User: The target is bile acid 7-alpha dehydratase, and the binder is a 73-residue minibinder.

Target sequence: MLSLQEISDRIEIEDLMVRYSHAVDTQQWDLLDDVFTADAHIDYSAMGGASGGLPEIKKFLATVMPNFPAFQHLISNSSITVDGDTATGRTMCHNPMLLGGAEGQQNLMLCGLWYLDTFSRVDGAWRIARRVEEKSYMFLAATPGSQ

Starting design: SEKERKEIDEEHKDESDDELAKFLIMNLDDEVKDTYAEILYNKIKKDPKKVKFMYDLLKENGLDKFLEKRINQ

A model of the two together, with the target as the first chain:
Amino acid sequence: MLSLQEISDRIEIEDLMVRYSHAVDTQQWDLLDDVFTADAHIDYSAMGGASGGLPEIKKFLATVMPNFPAFQHLISNSSITVDGDTATGRTMCHNPMLLGGAEGQQNLMLCGLWYLDTFSRVDGAWRIARRVEEKSYMFLAATPGSQ
Amino acid sequence: SEKERKEIDEEHKDESDDELAKFLIMNLDDEVKDTYAEILYNKIKKDPKKVKFMYDLLKENGLDKFLEKRINQ
Repeated sequence: MLSLQEISDRIEIEDLMVRYSHAVDTQQWDLLDDVFTADAHIDYSAMGGASGGLPEIKKFLATVMPNFPAFQHLISNSSITVDGDTATGRTMCHNPMLLGGAEGQQNLMLCGLWYLDTFSRVDGAWRIARRVEEKSYMFLAATPGSQ
Repeated sequence: SEKERKEIDEEHKDESDDELAKFLIMNLDDEVKDTYAEILYNKIKKDPKKVKFMYDLLKENGLDKFLEKRINQ
């Protein structure tokens, strides 16, 4: 049986995933300051992105993500292990992305990945201390766009 | 740098065309983008339809110069 503290911890950590997706999908990069620890290490290189601290990753996202007309991060199916004030998790992410389309053309890239996360409770709040992406698949959809 | 270029070549030589295209779009460093474009072109150069598709995709993202210089060789 999970303790009340462990139940609370798991719910808070799951909420971090929702807040991360909200921040990125609405391009509100400063919301990530409440998702990650100040000294977090974030490694997006498996999916072609940057690796570094939170300031560097916020700059990367602000520069690159506006180039995609649309995208969503569906983050779910977390496997979380809590141990006191630290936790680890492996979480599925489905991240379809549209690429720019001249004259109504749209190219859909299907991206599947995992987040390998370490979490820390800091000042009474859970945050992501380390996030590493692991690629599952990445390719353009076979159906041609037309309009 | 030359050392960074060689490391990228070793890590990504087996990536699919689609993956290389995304890596090109996602990366901020023009030298790294240039390396991805070389790898991509070498994988597709014998298929003119795929070369055109990838050129058009990159052009729509402002990255046509990286593939164009290999096409015009």

How does this design sit on the target?

Advisor: Every structure and outcome here is a computed prediction, not a laboratory measurement. The binder's helix 2 supplies most of the interface. Its K22, F23, I25 and M26 lie against a largely hydrophobic target surface that includes M47, F60, V64, F68, M109 and M138. The binder's E15 and E19 form salt bridges with target K135, and its D18 hydrogen-bonds to the backbone of target L140. From helix 4, binder F53 meets target L140, binder L57 meets target L99 and N107, and binder E60 meets target G100 and G101.

User: How does E15Q/F23W rate as a change to binding?

Advisor: Harmful, by the prediction. Binder E15, in a loop, gives up the charge that pairs with target K135, while binder F23, resting on target M47, G48 and M138, gets a larger ring. The mutant cannot be placed reliably, so neither edit can be singled out. The start remains the best design so far.

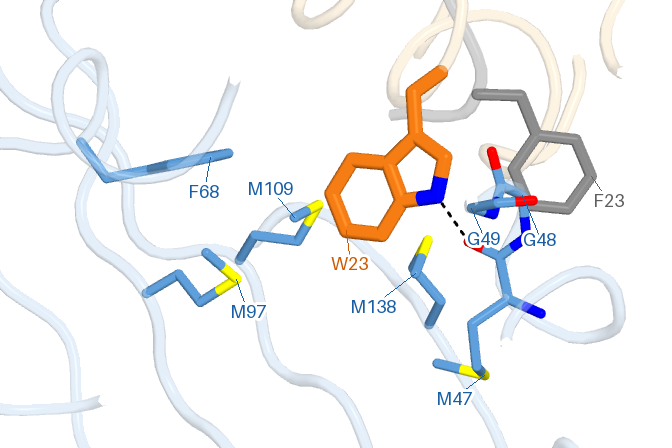
F23W near target M47, G48 and M138, with the old side chain gray, the new one orange and target residues blue. In every panel, a dashed line is a polar contact in that particular model; the discussion ignores those that don't recur across predictions.

User: Would E15Y make a stronger or a weaker candidate?

Advisor: Neither; its predicted binding is about equivalent. Tyrosine only grazes target K135, where glutamate forms a salt bridge, which suggests that this loop's charge pair contributes little. The edit is not kept.

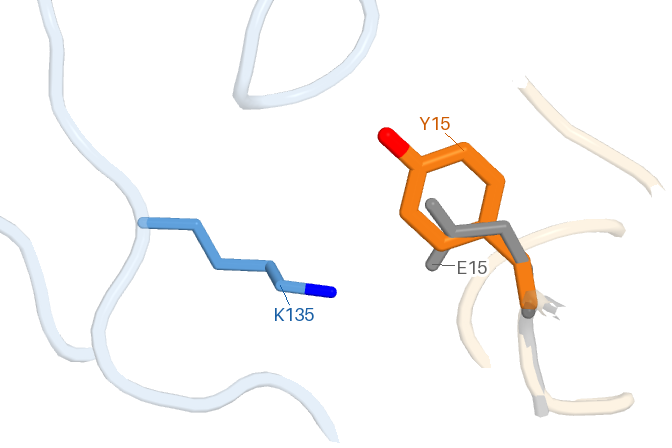
E15Y beside target K135.

User: How would E15D/M26W change engagement with the target?

Advisor: It is predicted to weaken engagement, and is dropped. Aspartate shortens the acid facing target K135. Binder M26 nestles among target G48, F60, V64 and F68, where a rigid tryptophan may fit less well than flexible methionine. That is conjecture, since the edits come together and yield no dependable bound structure.

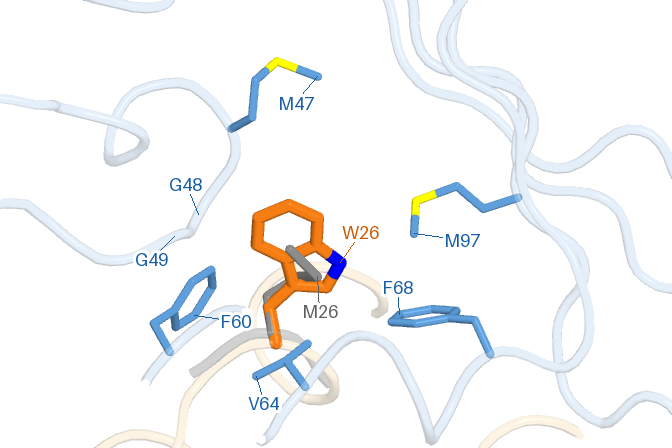
M26W among target G48, F60, V64 and F68.

User: With K22F/N61F, would the binder hold on more firmly?

Advisor: Yes, far more firmly in the prediction. On helix 2, binder F22 keeps the lysine's contacts with target M109, C111 and M138 and adds F68 and M97. On helix 4, binder N61 hardly reaches target N67, whereas F61 settles against target N67, F68 and L99. Both edits replace a polar side chain with an aromatic ring beside hydrophobic residues, which plausibly buries more nonpolar surface, though their shares of the gain are unknown. This becomes the best design so far.

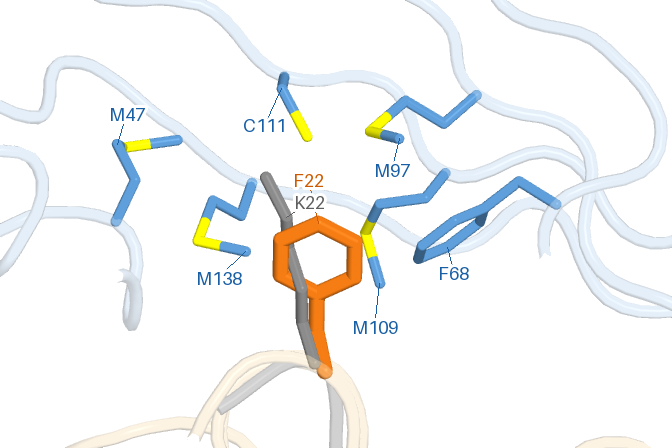
K22F with target F68, M97, M109, C111 and M138.

User: How does E60S rate?

Advisor: Highly beneficial to predicted binding. On helix 4, the binder's glutamate lies against target G101, while serine sits against target G100. Binder D56 also gains contact with target A102, and binder F22 loses target C111. A small, uncharged side chain may let the helix settle more comfortably along these glycines, which offer only backbone. E60S is carried forward.

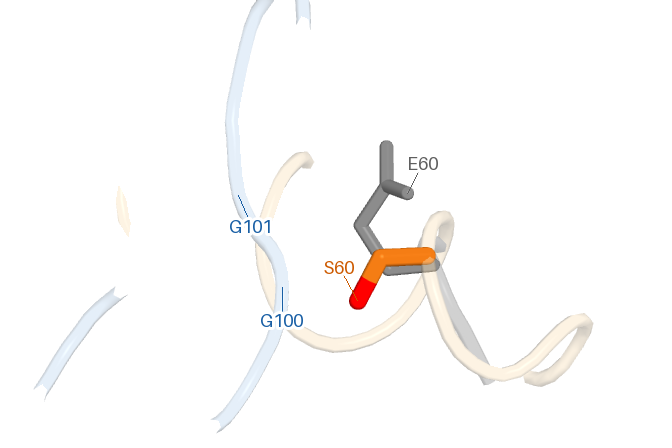
E60S beside target G100 and G101.

User: Would S60E/F61Y be a stronger or a weaker candidate?

Advisor: Much weaker, as modelled. Binder E60 returns to target G101, and binder Y61 keeps target N67 but loses F68 and L99. Elsewhere, binder F22 gains target L99 and binder M26 loses target G48. Undoing the serine probably costs a good deal, and tyrosine's hydroxyl may also suit the hydrophobic patch poorly. Neither edit is kept.

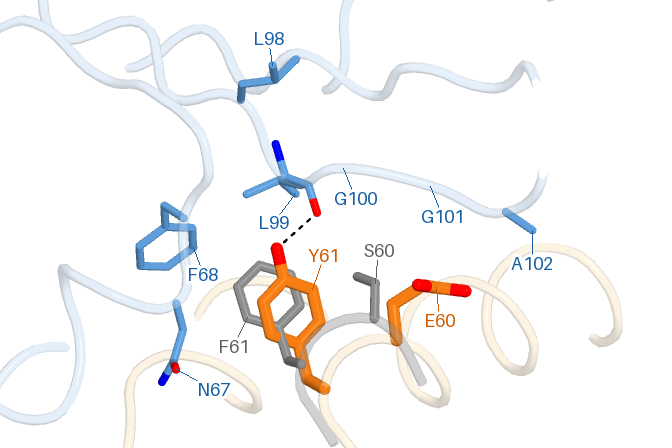
S60E/F61Y with target N67, F68, L99, G100 and G101.

User: What would D18E/I39M do to engagement?

Advisor: Predicted engagement stays about the same. On helix 2, binder E18 still leans on target L140 but lacks the aspartate's hydrogen bond to its backbone. Binder position 39, on helix 3, makes no lasting target contact with either side chain. The hydrogen bond appears dispensable, and the best design so far stands.

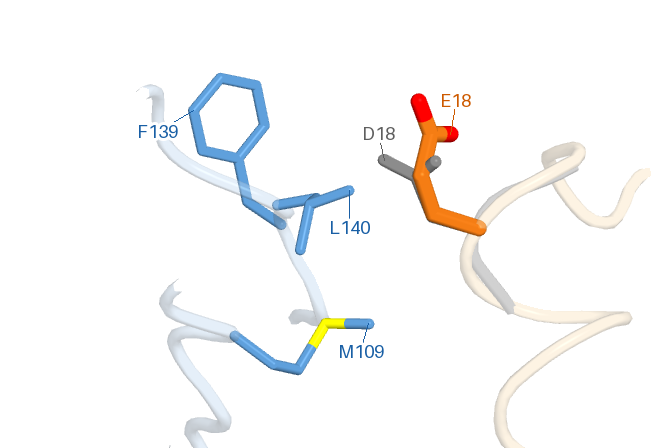
D18E near target M109, F139 and L140.

User: Would E15Y, made on the best design so far, give a firmer hold?

Advisor: No, the expected hold is about as firm as before. In this background, both glutamate and tyrosine merely brush target K135, consistent with a peripheral loop position. The binder keeps E15.

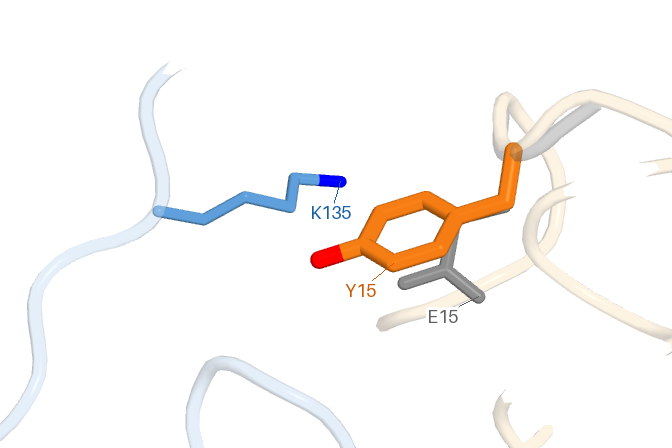
E15Y next to target K135.

User: How does F61W rate as a modification?

Advisor: Very harmful, the prediction says. Tryptophan retains the contacts with target N67, F68 and L99 and even adds a hydrogen bond to the L99 backbone. Its neighbours shift, however: binder I25 loses target F68, binder M26 loses target G48, and binder S60 moves from target G100 to G101. Binder F22 and L28 do gain target L99 and V64, respectively. The larger ring may unsettle the wider fit by more than the new contacts repay, so the binder keeps F61.

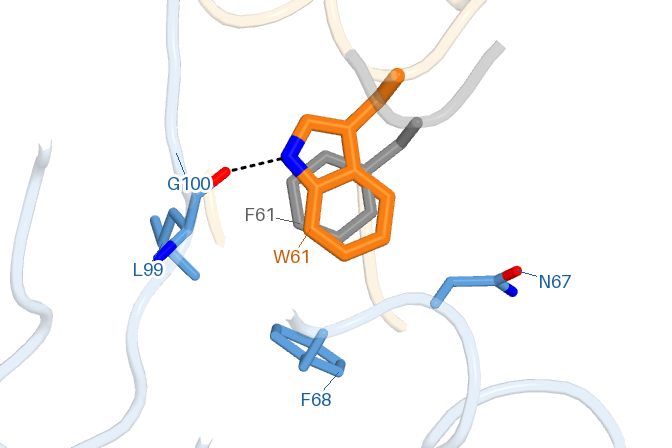
F61W with target N67, F68, L99 and G100.

User: Is D18E alone a stronger or a weaker candidate?

Advisor: Neither; computed binding is much the same. The longer acid again stays against target L140 without the backbone hydrogen bond, and binder L57 loses contact with target L99. Neither loss seems to matter much here, and the edit is left out.

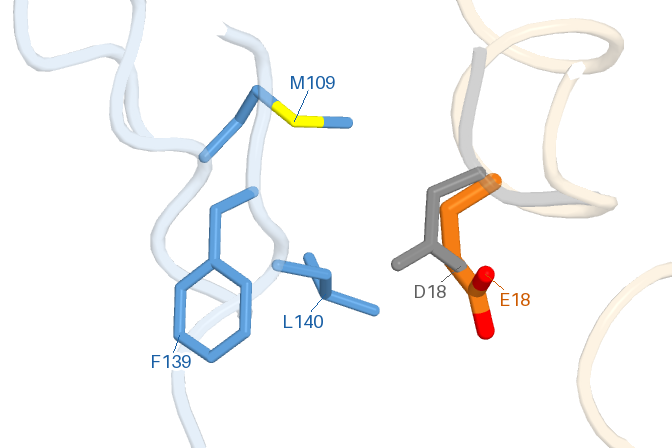
D18E alongside target F139 and L140.

User: How would E19L/M26H affect engagement?

Advisor: It is predicted to weaken engagement greatly. Leucine cannot form binder E19's salt bridge with target K135, and histidine puts a polar ring where binder M26 meets target F60, V64 and F68. Either helix 2 edit could be costly, but with no trustworthy placement of the mutant, the cause stays open. Both are dropped.

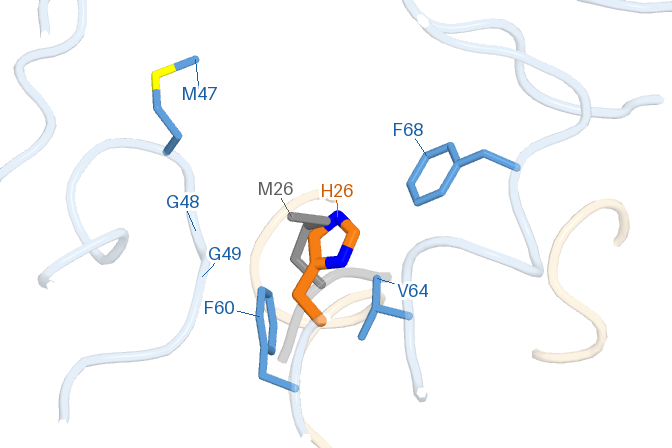
M26H laid onto the earlier design's pose, near target G48, F60, V64 and F68.

User: Would the binder grip more firmly with L28M?

Advisor: No, about as firmly, by the prediction. Methionine in this binder loop touches target F60 and T63 just as leucine does, so these similarly sized hydrophobic side chains seem interchangeable. The leucine stays.

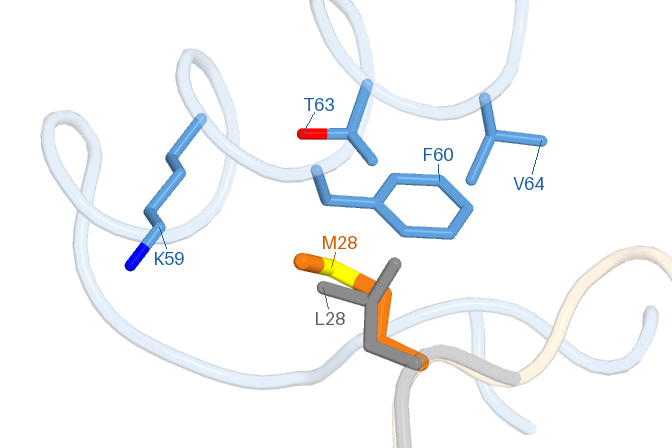
L28M near target F60, T63 and V64.

User: How does E19Q/K49M rate?

Advisor: Neutral for predicted binding. Binder Q19 replaces the salt bridge to target K135 with a hydrogen bond and still lies against target M138, suggesting that a polar side chain of the same length can stand in for the acid. Binder position 49, on helix 4, has no consistent target contact before or after. Neither edit is carried forward.

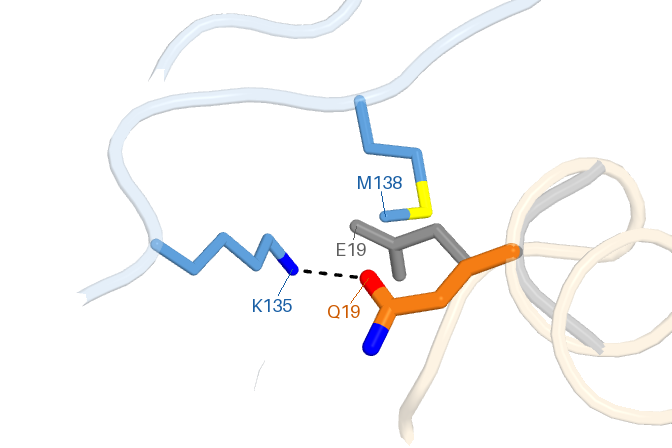
E19Q with target K135 and M138.

User: Would F61S be a stronger or a weaker candidate?

Advisor: Weaker, as computed. Serine still reaches target N67 but gives up target F68 and L99. The phenyl ring's value probably lies in covering those hydrophobic residues, and the binder keeps it.

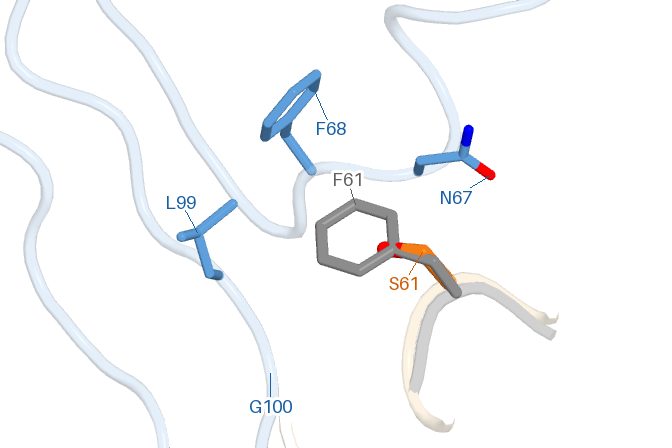
F61S near target N67, F68 and L99.

User: How would F23R/K50R change engagement?

Advisor: It strengthens modelled engagement. Binder F23 rests on target M47, G48 and M138, whereas R23 hydrogen-bonds to the backbone of target S45 and A46. Arginine's long reach and hydrogen-bond donors may suit that loop well enough to offset the nearby positive charge of target K135. On helix 4, binder R50 just skims target L140, where the lysine has no stable contact, and binder F22 regains target C111. This mutant cannot apportion the gain, and both edits enter the best design so far.

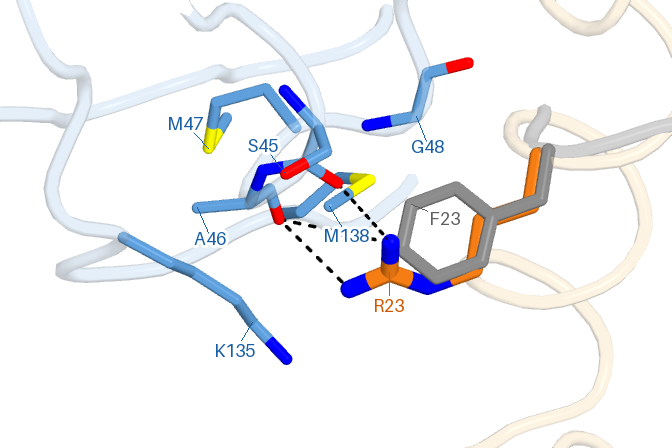
F23R with target S45, A46, M47, K135 and M138.

User: With E19D/I25F, would the hold be firmer?

Advisor: No, it is predicted to be far less firm. Binder D19 keeps the salt bridge with target K135 but loses target M138, while binder F25 adds target L99 to the isoleucine's contact with target F68. Target K135 also loses its salt bridge with binder E15 and is no longer close to binder R23. The shorter acid or the bulkier ring might shift helix 2, but the contacts do not clearly explain so large a drop. Both edits are set aside.

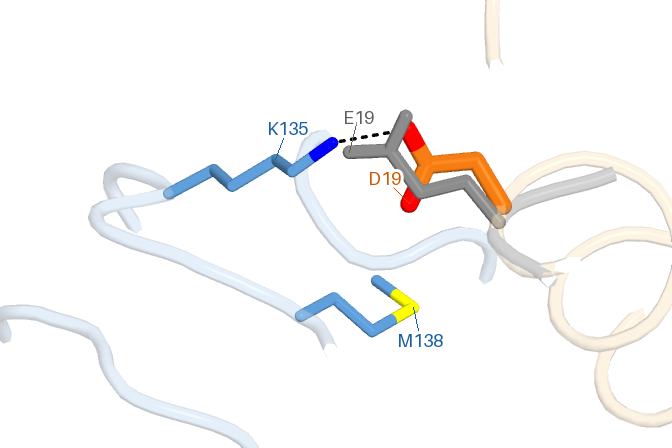
E19D beside target K135 and M138.

User: How does D18I/F61Y rate?

Advisor: Very harmful to expected binding, so it is not kept. Isoleucine's side chain cannot make binder D18's hydrogen bond to target L140, and tyrosine adds a hydroxyl to the ring that meets target N67, F68 and L99. No reliable bound arrangement emerges. Both mutants carrying binder Y61 fare badly, which casts suspicion on it, but each includes another edit.

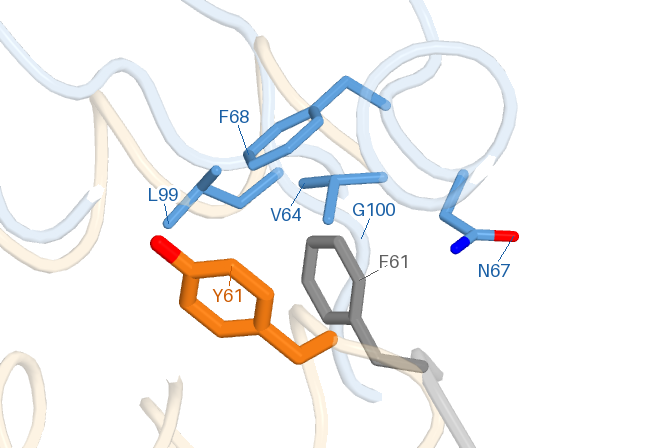
F61Y laid onto the earlier design's pose, near target N67, F68 and L99.

User: Would R23F make a stronger or a weaker candidate?

Advisor: Weaker, in the prediction. Phenylalanine recovers target M47, G48 and M138 but forfeits the backbone hydrogen bonds to target S45 and A46, and binder F22 loses target C111. Because binder R50 stays in place, this isolates position 23 and supports R23 as the main source of the gain from F23R/K50R. The arginine stays.

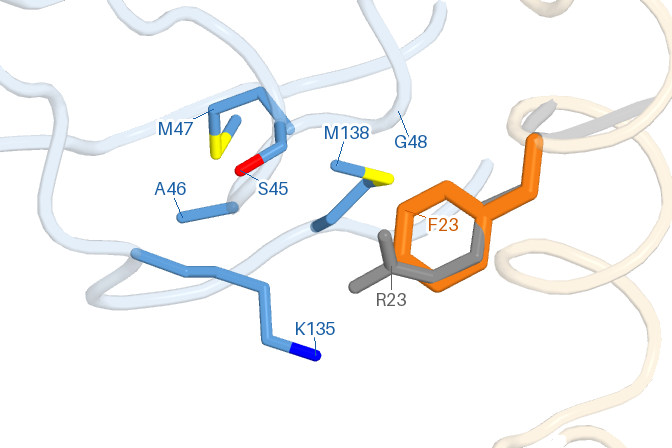
R23F with target S45, A46, M47, G48 and M138.

User: Which design is best overall, and what does this target want from a binder?

Advisor: The best carries K22F/F23R/K50R/E60S/N61F. Its predicted binding is far better than the start's, and its interface is modelled with confidence.

Final design: SEKERKEIDEEHKDESDDELAFRLIMNLDDEVKDTYAEILYNKIKKDPKRVKFMYDLLKSFGLDKFLEKRINQ

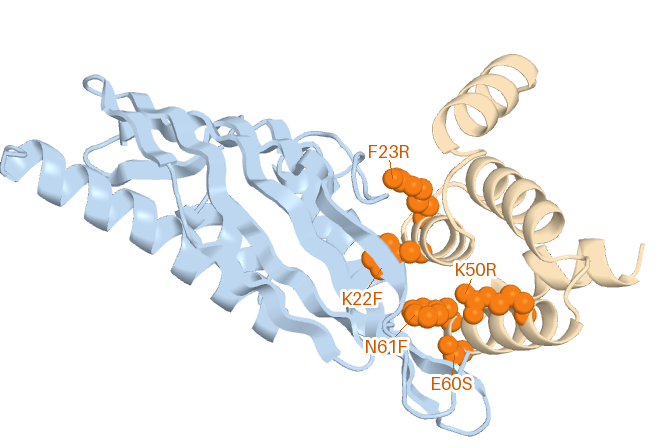
The whole final complex, with the target pale blue, the binder pale orange and side chains that differ from the start as orange spheres.

The predictions favor a hydrophobic core around target F68, formed by the binder's F22, I25 and M26 on helix 2 and F61 on helix 4. Fit matters at binder position 61, where phenylalanine beats both the smaller serine and the larger tryptophan. Beside that core, they favor side chains suited to the target's backbone: arginine at binder position 23 to hydrogen-bond with target S45 and A46, and a small serine at binder position 60 against target G100.

Binder position 19 accepts glutamate or glutamine, each reaching target K135 and M138. The edges are more forgiving, with the binder edits E15Y, D18E and L28M making little difference.

The predictions argue against returning the binder to F23 or E60. They also disfavor mutants with tryptophan or histidine at binder position 26, tyrosine at 61, leucine or aspartate at 19, tryptophan at 23 or phenylalanine at 25, although each of these appears only alongside another edit. Extra bulk in the core calls for caution, even when it adds contacts.